# Tuning a nanobody against a Mycolicibacterium cupin domain

The surface this nanobody covers is a set of strands and adjoining loops on a cupin type-2 domain-containing protein from Mycolicibacterium moriokaense. It mixes hydrophobic side chains with a few charged ones.

Target sequence: MLDTIEAGGQRVVVIQGVRKAGTRAPIHVHEYGGVTCVLSGTMTPYVEGQQPTPYPAGTCYYMAPNTLMAAVNLGPEDVRLTDTFTLPADAPTITVVEPGWADPNPDDGE

Starting nanobody, a 125-residue VHH: QVQLVESGGGSVQAGGSLRLSCAASGKTSSIAIYGWFRQAPGKEREGVAALDVGSGTTYYADSVKGRFTVSLDNAKNTVYLQMNSLKPEDTALYYCAAVGLVPYRGRGLVGLLYWGQGTQVTVSA

The predicted pose of the binder on its target:
């Protein structure tokens, strides 16, 4: 995991995460966007306005700012991934909008 | 809402075959992917197979590749798991799962996860 402030004052965060098979993320947004790269397994993000697309290991996808999404892993393997965010120093990486969820562990998959 | 009901479980000797069924009802046109999972006593639930409805792509755990086949009958909204060459290690409670696409708070579609109640498979030596 990387979490640092670059010379321009932007925070750069790189998180390794796991989306266990048979789980989903809560419905959320990334206010400033981000990128997910899949290290193993196949991840499908369910994103408003887009057709669901599976991303196998070795591929990456962009998470547009303020767009509703949740990843669901119904494949037989856990998904290992990285999330990369560039955002203001005091901004959260994720904002959960689905009621009834605790704040997500940043190491959970998208 | 989507409801899932599994059937077809039972007892079989090693080397035998069973076919599990998962009947989906409710807003079945919203289903994007089906998955099969299993849980043996004292173990964590593990993924077995999945089928992407749009592409027809299937996924299998290494432990079942070549022995199990997942398929979908869209007309009946029923996903199947054909289990051949069964081993005692396949003994477990088998669950069907699905992702349904639903609108959220007047915005676009997101995926929600639905589970069945499970059907028992027992494989004796």
């Amino acid at each position: 995991m990387l979490d640092t402030i670059e010379a321009g004052g932007q925070r750069v965060v790189v998180i390794q995460g796991v989306r266990k098979a048979g789980t989903r993320a809560p419905i959320h947004v990334h206010e400033y966007g981000g990128v997910t790269c899949v290290l193993s397994g196949t991840m499908t993000p369910y994103v408003e306005g887009q057709q669901p697309t599976p991303y196998p290991a070795g591929t990456c996808y962009y998470m547009a700012p303020n767009t509703l999404m949740a990843a669901v892993n119904l494949g037989p393997e856990d998904v290992r991934l990285t999330d990369t965010f560039t955002l203001p120093a005091d901004a959260p990486t994720i904002t959960v909008v689905e009621p009834g969820w605790a704040d997500p562990n940043p190491d959970d998959g998208e | 809402q989507v409801q899932l009901v599994e059937s077809g479980g039972g007892s079989v000797q090693a080397g035998g075959s069973l076919r599990l069924s998962c009947a989906a009802s409710g807003k079945t046109s919203s289903i994007a992917i089906y998955g099969w999972f299993r849980q043996a006593p004292g173990k964590e639930r593990e993924g077995v197979a999945a089928l992407d409805v749009g592409s027809g792509t299937t996924y299998y755990a290494d432990s079942v590749k070549g022995r199990f086949t997942v398929s979908l009958d869209n007309a009946k909204n029923t996903v199947y798991l054909q289990m051949n060459s069964l081993k005692p290690e396949d003994t477990a409670l088998y669950y069907c799962a699905a992702v349904g696409l639903v609108p959220y708070r007047g915005r676009g579609l997101v995926g929600l996860l639905y589970w069945g109640q499970g059907t028992q498979v027992t494989v004796s030596a």

All structures here are computed, and each mutation's effect is inferred from the predicted interface rather than measured. Numbering runs sequentially along each chain, without an antibody scheme.

At the start, the binder's I33, F37, A97, V99 and L113 surround target L74, while CDR3 extends across target Y46, I27, L68 and E48. Each candidate is built from, and compared with, the best design so far, called the working design.

## CDR1 and the CDR3 tip

The first candidate carries A32D in CDR1, where alanine only grazes target Y46. It ranks far higher and becomes the working design. The aspartate hydrogen-bonds to Y46 and rests against both that residue and target P52. A carboxylate is a good partner for a tyrosine hydroxyl, which probably explains the gain.

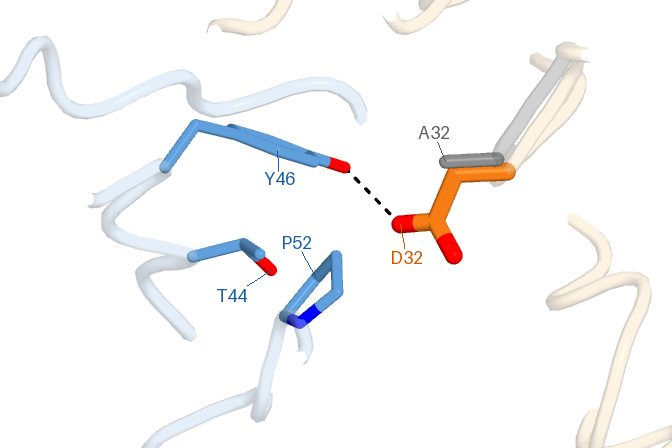
A32D beside target T44, Y46 and P52, with the old side chain gray, the new one orange and target residues blue. Only one of the repeated predictions is pictured each time, with dashes for its possible hydrogen bonds; the text counts only contacts that most of the models share.

Next come Y104L and R107Y, both in CDR3. Y104 lies against target I27 and L68 and hydrogen-bonds to the V97 backbone. R107 contacts target L68, forms a salt bridge with E48 and hydrogen-bonds to the N66 backbone.

The pair ranks lower. L104 merely brushes I27, while Y107 takes over the old tyrosine's contacts. The links from 107 to E48 and N66 disappear, and binder D32 slips off P52. Moving the aromatic ring seemingly cannot repay those losses, though neither mutation is tested alone.

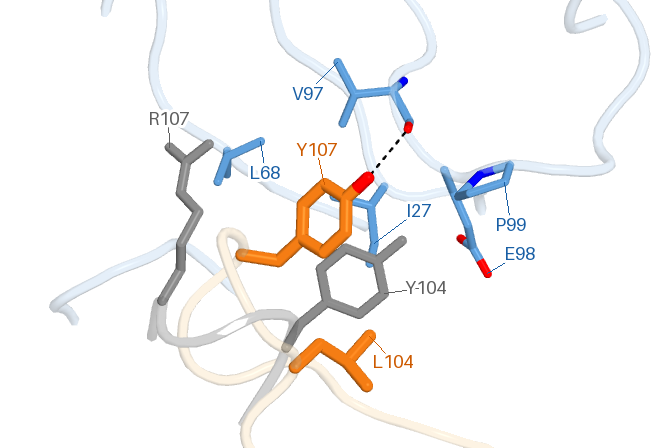
Y104L and R107Y near target I27, L68, V97, E98 and P99, with the old binder laid onto the new pose.

## Around target L74 and Y46

A50L enlarges a CDR2 alanine that lightly touches target L74, G75 and P76. This candidate ranks far worse. Leucine does press against L74 and G75, so the added contact may reflect crowding in a space suited to a methyl group.

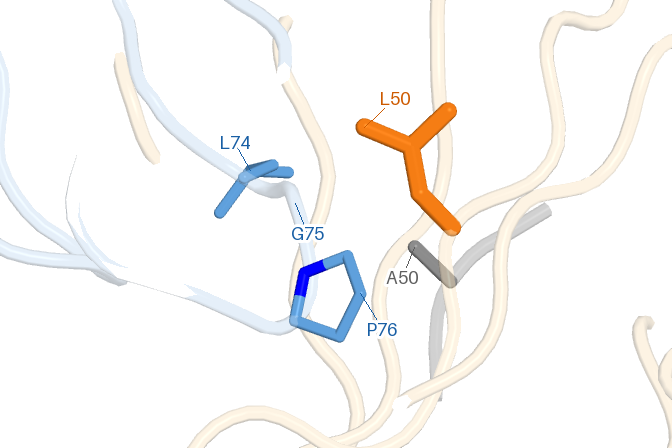
A50L next to target L74, G75 and P76.

A98M and R105F arrive together in CDR3. In the working design, A98 skims target L74, and R105 skims target V97 and P99. The result ranks lower. Methionine gains no firmer hold, phenylalanine finds no steady partner, and binder Y104 loses its hydrogen bond to V97. A disturbed loop tip is plausible, but either mutation could be responsible.

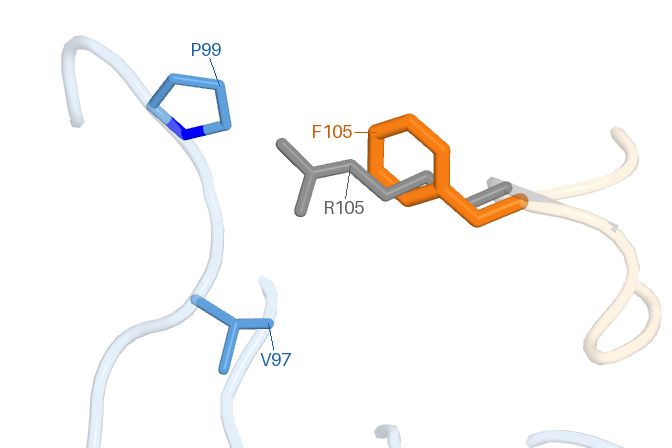
R105F with target V97 and P99.

Y34F removes the hydroxyl from a CDR1 tyrosine at the fringe of target L74. The ranking is about level, so tyrosine stays. Phenylalanine is equally peripheral, suggesting that the hydroxyl contributes little. Binder R107 also loses its hydrogen bond to N66, at no evident cost.

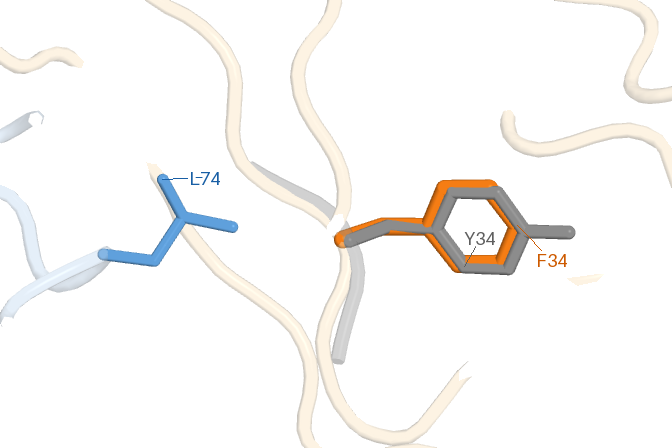
Y34F near target L74.

G111A adds a methyl group to a CDR3 glycine in faint contact with target R24, Y46 and V72. It ranks worse. Alanine settles against Y46, but binder L101 leaves target P52. The loop may need glycine's small size or its backbone freedom.

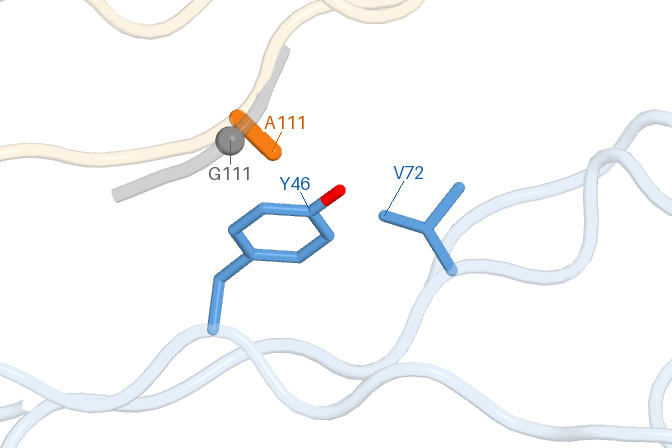
G111A beside target Y46 and V72.

Y34L swaps the tyrosine that grazes target L74 for an aliphatic side chain. Its rank is essentially unchanged, and it is not kept. Leucine hardly reaches L74 either, although binder L112 now leans on target R24. The aromatic ring appears dispensable.

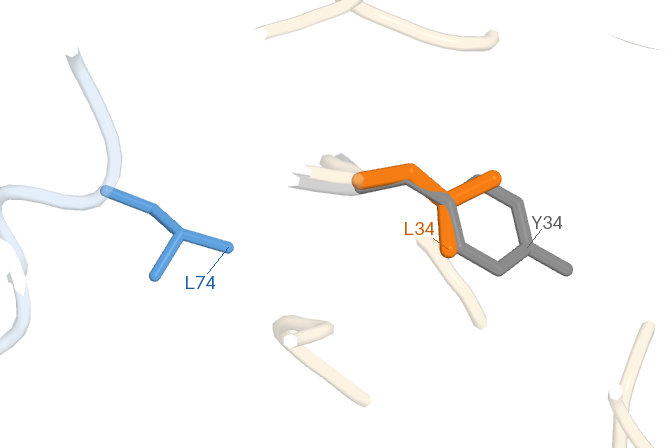
Y34L near target L74.

I33M changes a CDR1 residue already seated against target L74. This one ranks higher and joins D32 in the working design. Methionine keeps the same partner, while binder A97 loses its contact with L74. The contacts don't explain the gain, though a flexible, unbranched chain might fit more comfortably.

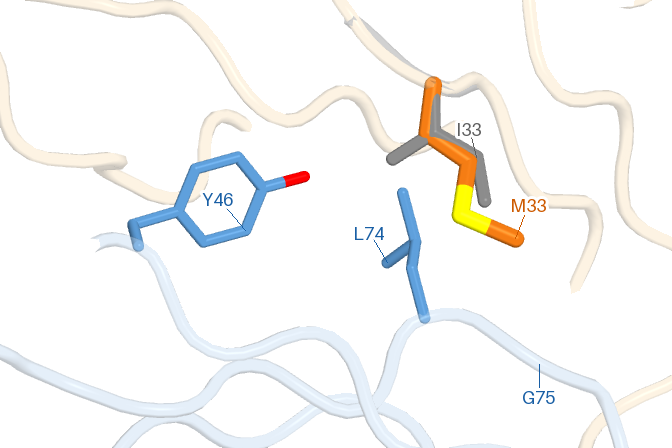
I33M among target Y46, L74 and G75.

## CDR3 along target T23 and R24

L112N puts an amide where the binder's leucine only brushes target R24. It ranks about the same, so leucine remains. Asparagine hydrogen-bonds to R24, but binder L113 comes away from target L74. The two effects may cancel, or an exposed hydrogen bond may gain little over bonding to water.

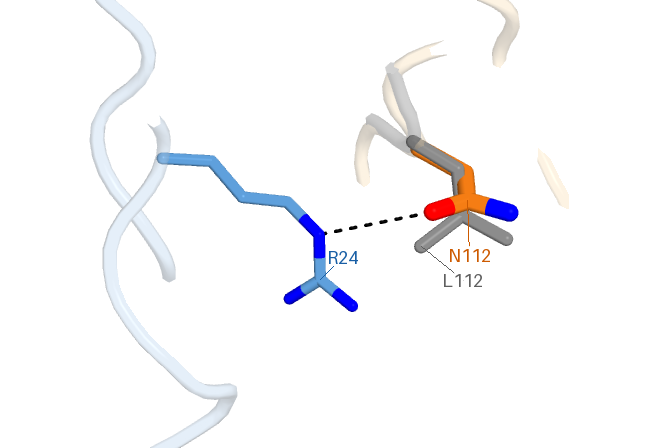
L112N facing target R24.

The following candidate combines L109N and L113I. L109 barely reaches target V47 and E48, while L113 now sits on target T23 and L74. The combination ranks better, and both mutations are carried forward.

N109 stays marginal, whereas I113 spans T23, R24, V72 and L74. Binder A97 regains L74 and L112 settles on R24, although V99 loses V72. Isoleucine's branched shape may suit these strands, but making 109 polar could also help, so the credit belongs to the pair.

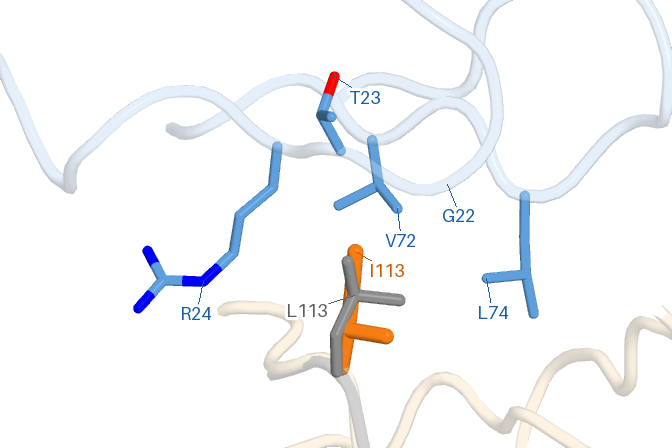
L113I against target G22, T23, R24, V72 and L74.

## The interface rim and the middle of CDR3

Y34G removes the whole side chain of the binder tyrosine bordering target L74. The ranking barely moves, and the working design stands. Glycine remains at the edge of L74, and binder A97 loses its contact there. With phenylalanine, leucine and glycine all tolerated, position 34 seems to supply little of the predicted binding.

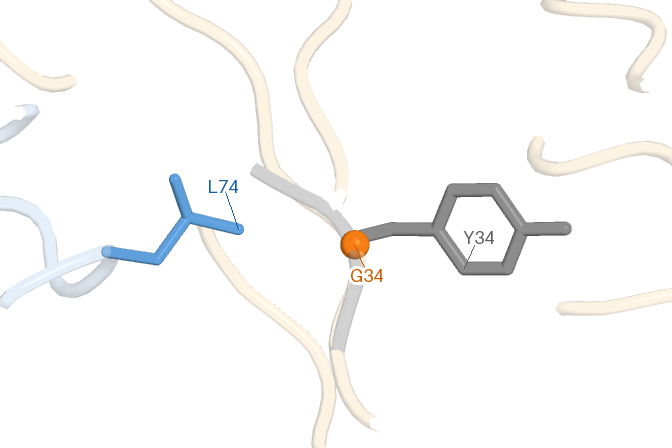
Y34G near target L74.

D52T in CDR2 is paired with G111R. Binder D52 just touches target P54, and G111 lies lightly against target R24, Y46 and V72. Together they rank far lower.

T52 has no steady target contact. R111 rests on Y46 and makes a backbone hydrogen bond to R24, and binder Y104 picks up target P99. However, binder D32 loses P52, L101 loses Y46 and Y104 loses L68. Arginine may be displacing the loop, though D52T could share the blame.

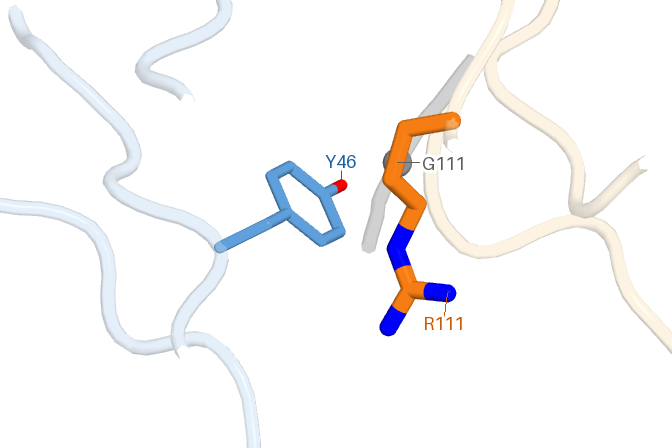
G111R beside target Y46.

Y104K replaces the binder tyrosine that covers target I27 and L68 and hydrogen-bonds to the V97 backbone. The candidate ranks worse. Lysine finds no lasting contact, and the salt bridge between binder R107 and target E48 breaks too. Like leucine earlier, lysine lacks the hydroxyl-tipped ring that probably anchors this part of the loop.

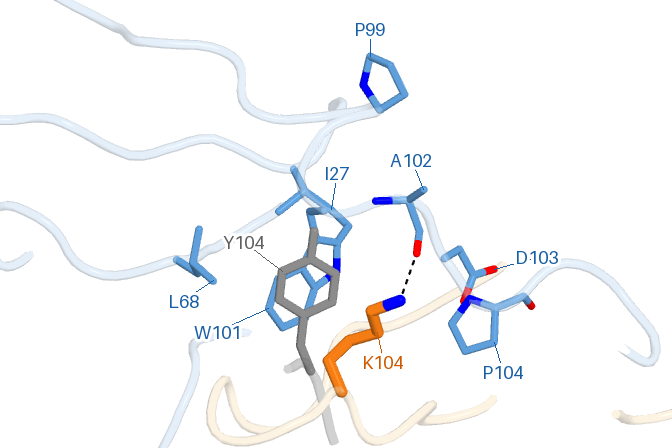
Y104K with target I27, L68, P99 and W101 through P104.

G111M places a flexible hydrophobic chain at the glycine that skims target R24, Y46 and V72. It ranks far worse. Methionine contacts all of these plus A70, while binder A97 loses L74 and L112 loses R24. Filling this space apparently unsettles the surrounding packing.

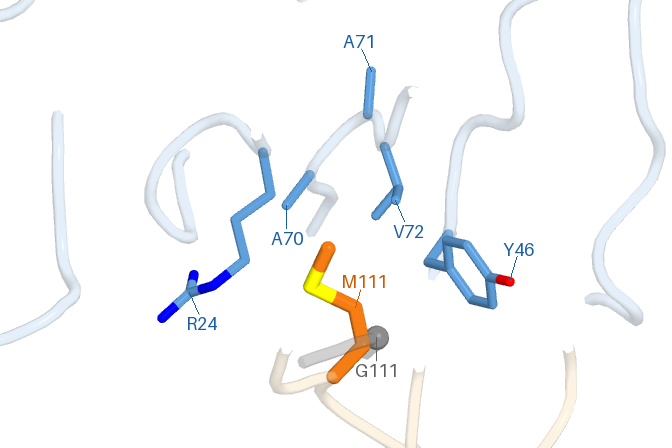
G111M among target R24, Y46, A70, A71 and V72.

A50V comes with N109R. Binder A50 grazes target L74, G75 and P76, and N109 grazes target V47 and E48. This pairing ranks lower.

Valine presses on L74 through P76, while arginine stays peripheral and forms no salt bridge with E48. Binder M33 gains target T44 and Y46, but Y59 loses T42 and A97 loses L74. Crowding at 50 would agree with the leucine result, although N109R is not separated out.

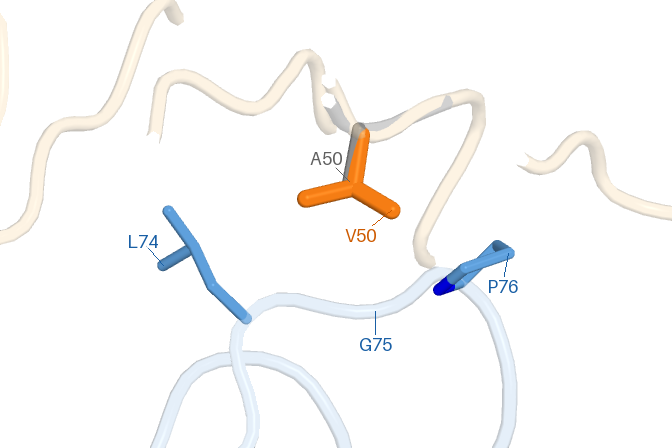
A50V next to target L74, G75 and P76.

V110L lengthens a CDR3 valine resting on target I27. It ranks on a par with the working design and is not adopted. Leucine reaches I27, Y46, V47, L68 and M69. Binder N109 now touches target Q50 and hydrogen-bonds to its backbone, while R107 leaves L68. There seems to be room here, but little to gain by filling it.

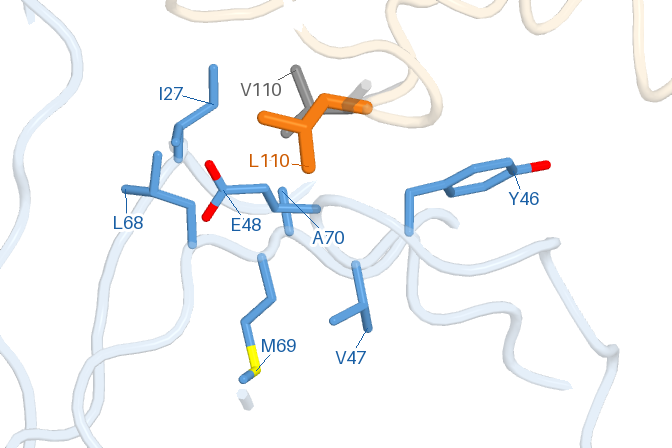
V110L among target I27, Y46, V47, E48, L68, M69 and A70.

G111W puts a bulky indole at the glycine adjoining target R24, Y46 and V72. The outcome is a lower rank. Tryptophan lies on Y46 and P52, while binder L101 loses Y46, Y104 loses L68 and L112 loses R24. Even alanine is penalized here, and tryptophan costs less than methionine, so having any side chain seems to be the problem, with no simple dependence on size.

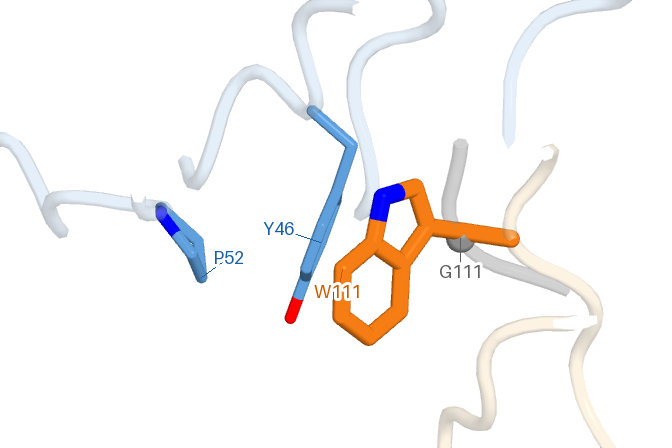
G111W beside target Y46 and P52.

## The whole interface

The best design overall carries A32D, I33M, L109N and L113I. It ranks far higher than the start, and its interface is confidently predicted.

Final sequence: QVQLVESGGGSVQAGGSLRLSCAASGKTSSIDMYGWFRQAPGKEREGVAALDVGSGTTYYADSVKGRFTVSLDNAKNTVYLQMNSLKPEDTALYYCAAVGLVPYRGRGNVGLIYWGQGTQVTVSA

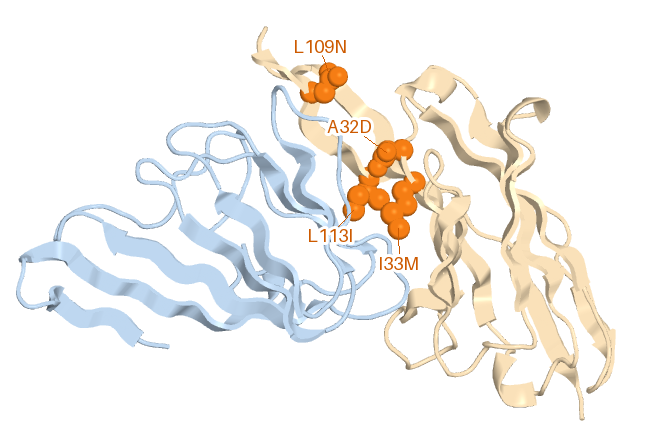
The final complex, with the target pale blue, the binder pale orange and side chains that differ from the start as orange spheres.

The predictions favor a hydrophobic collar around target L74, formed by binder M33, F37, A97, V99 and I113. At target Y46 they favor a short hydrogen-bonding partner, D32, alongside nonpolar V99 and L101. The CDR3 tip does best with Y104 covering I27 and L68 and bonding to the V97 backbone, and with R107 pairing with E48. The framework salt bridge from binder E44 to target K20 is present at the start and the end, but is never tested.

Binder position 34 is permissive, and 110 and 112 each tolerate the alternative tried. The models argue against enlarging A50, giving G111 a side chain or removing the ring at 104. Extra contacts at 50 and 111 consistently come with a worse rank, so judge a mutation by how the whole interface responds.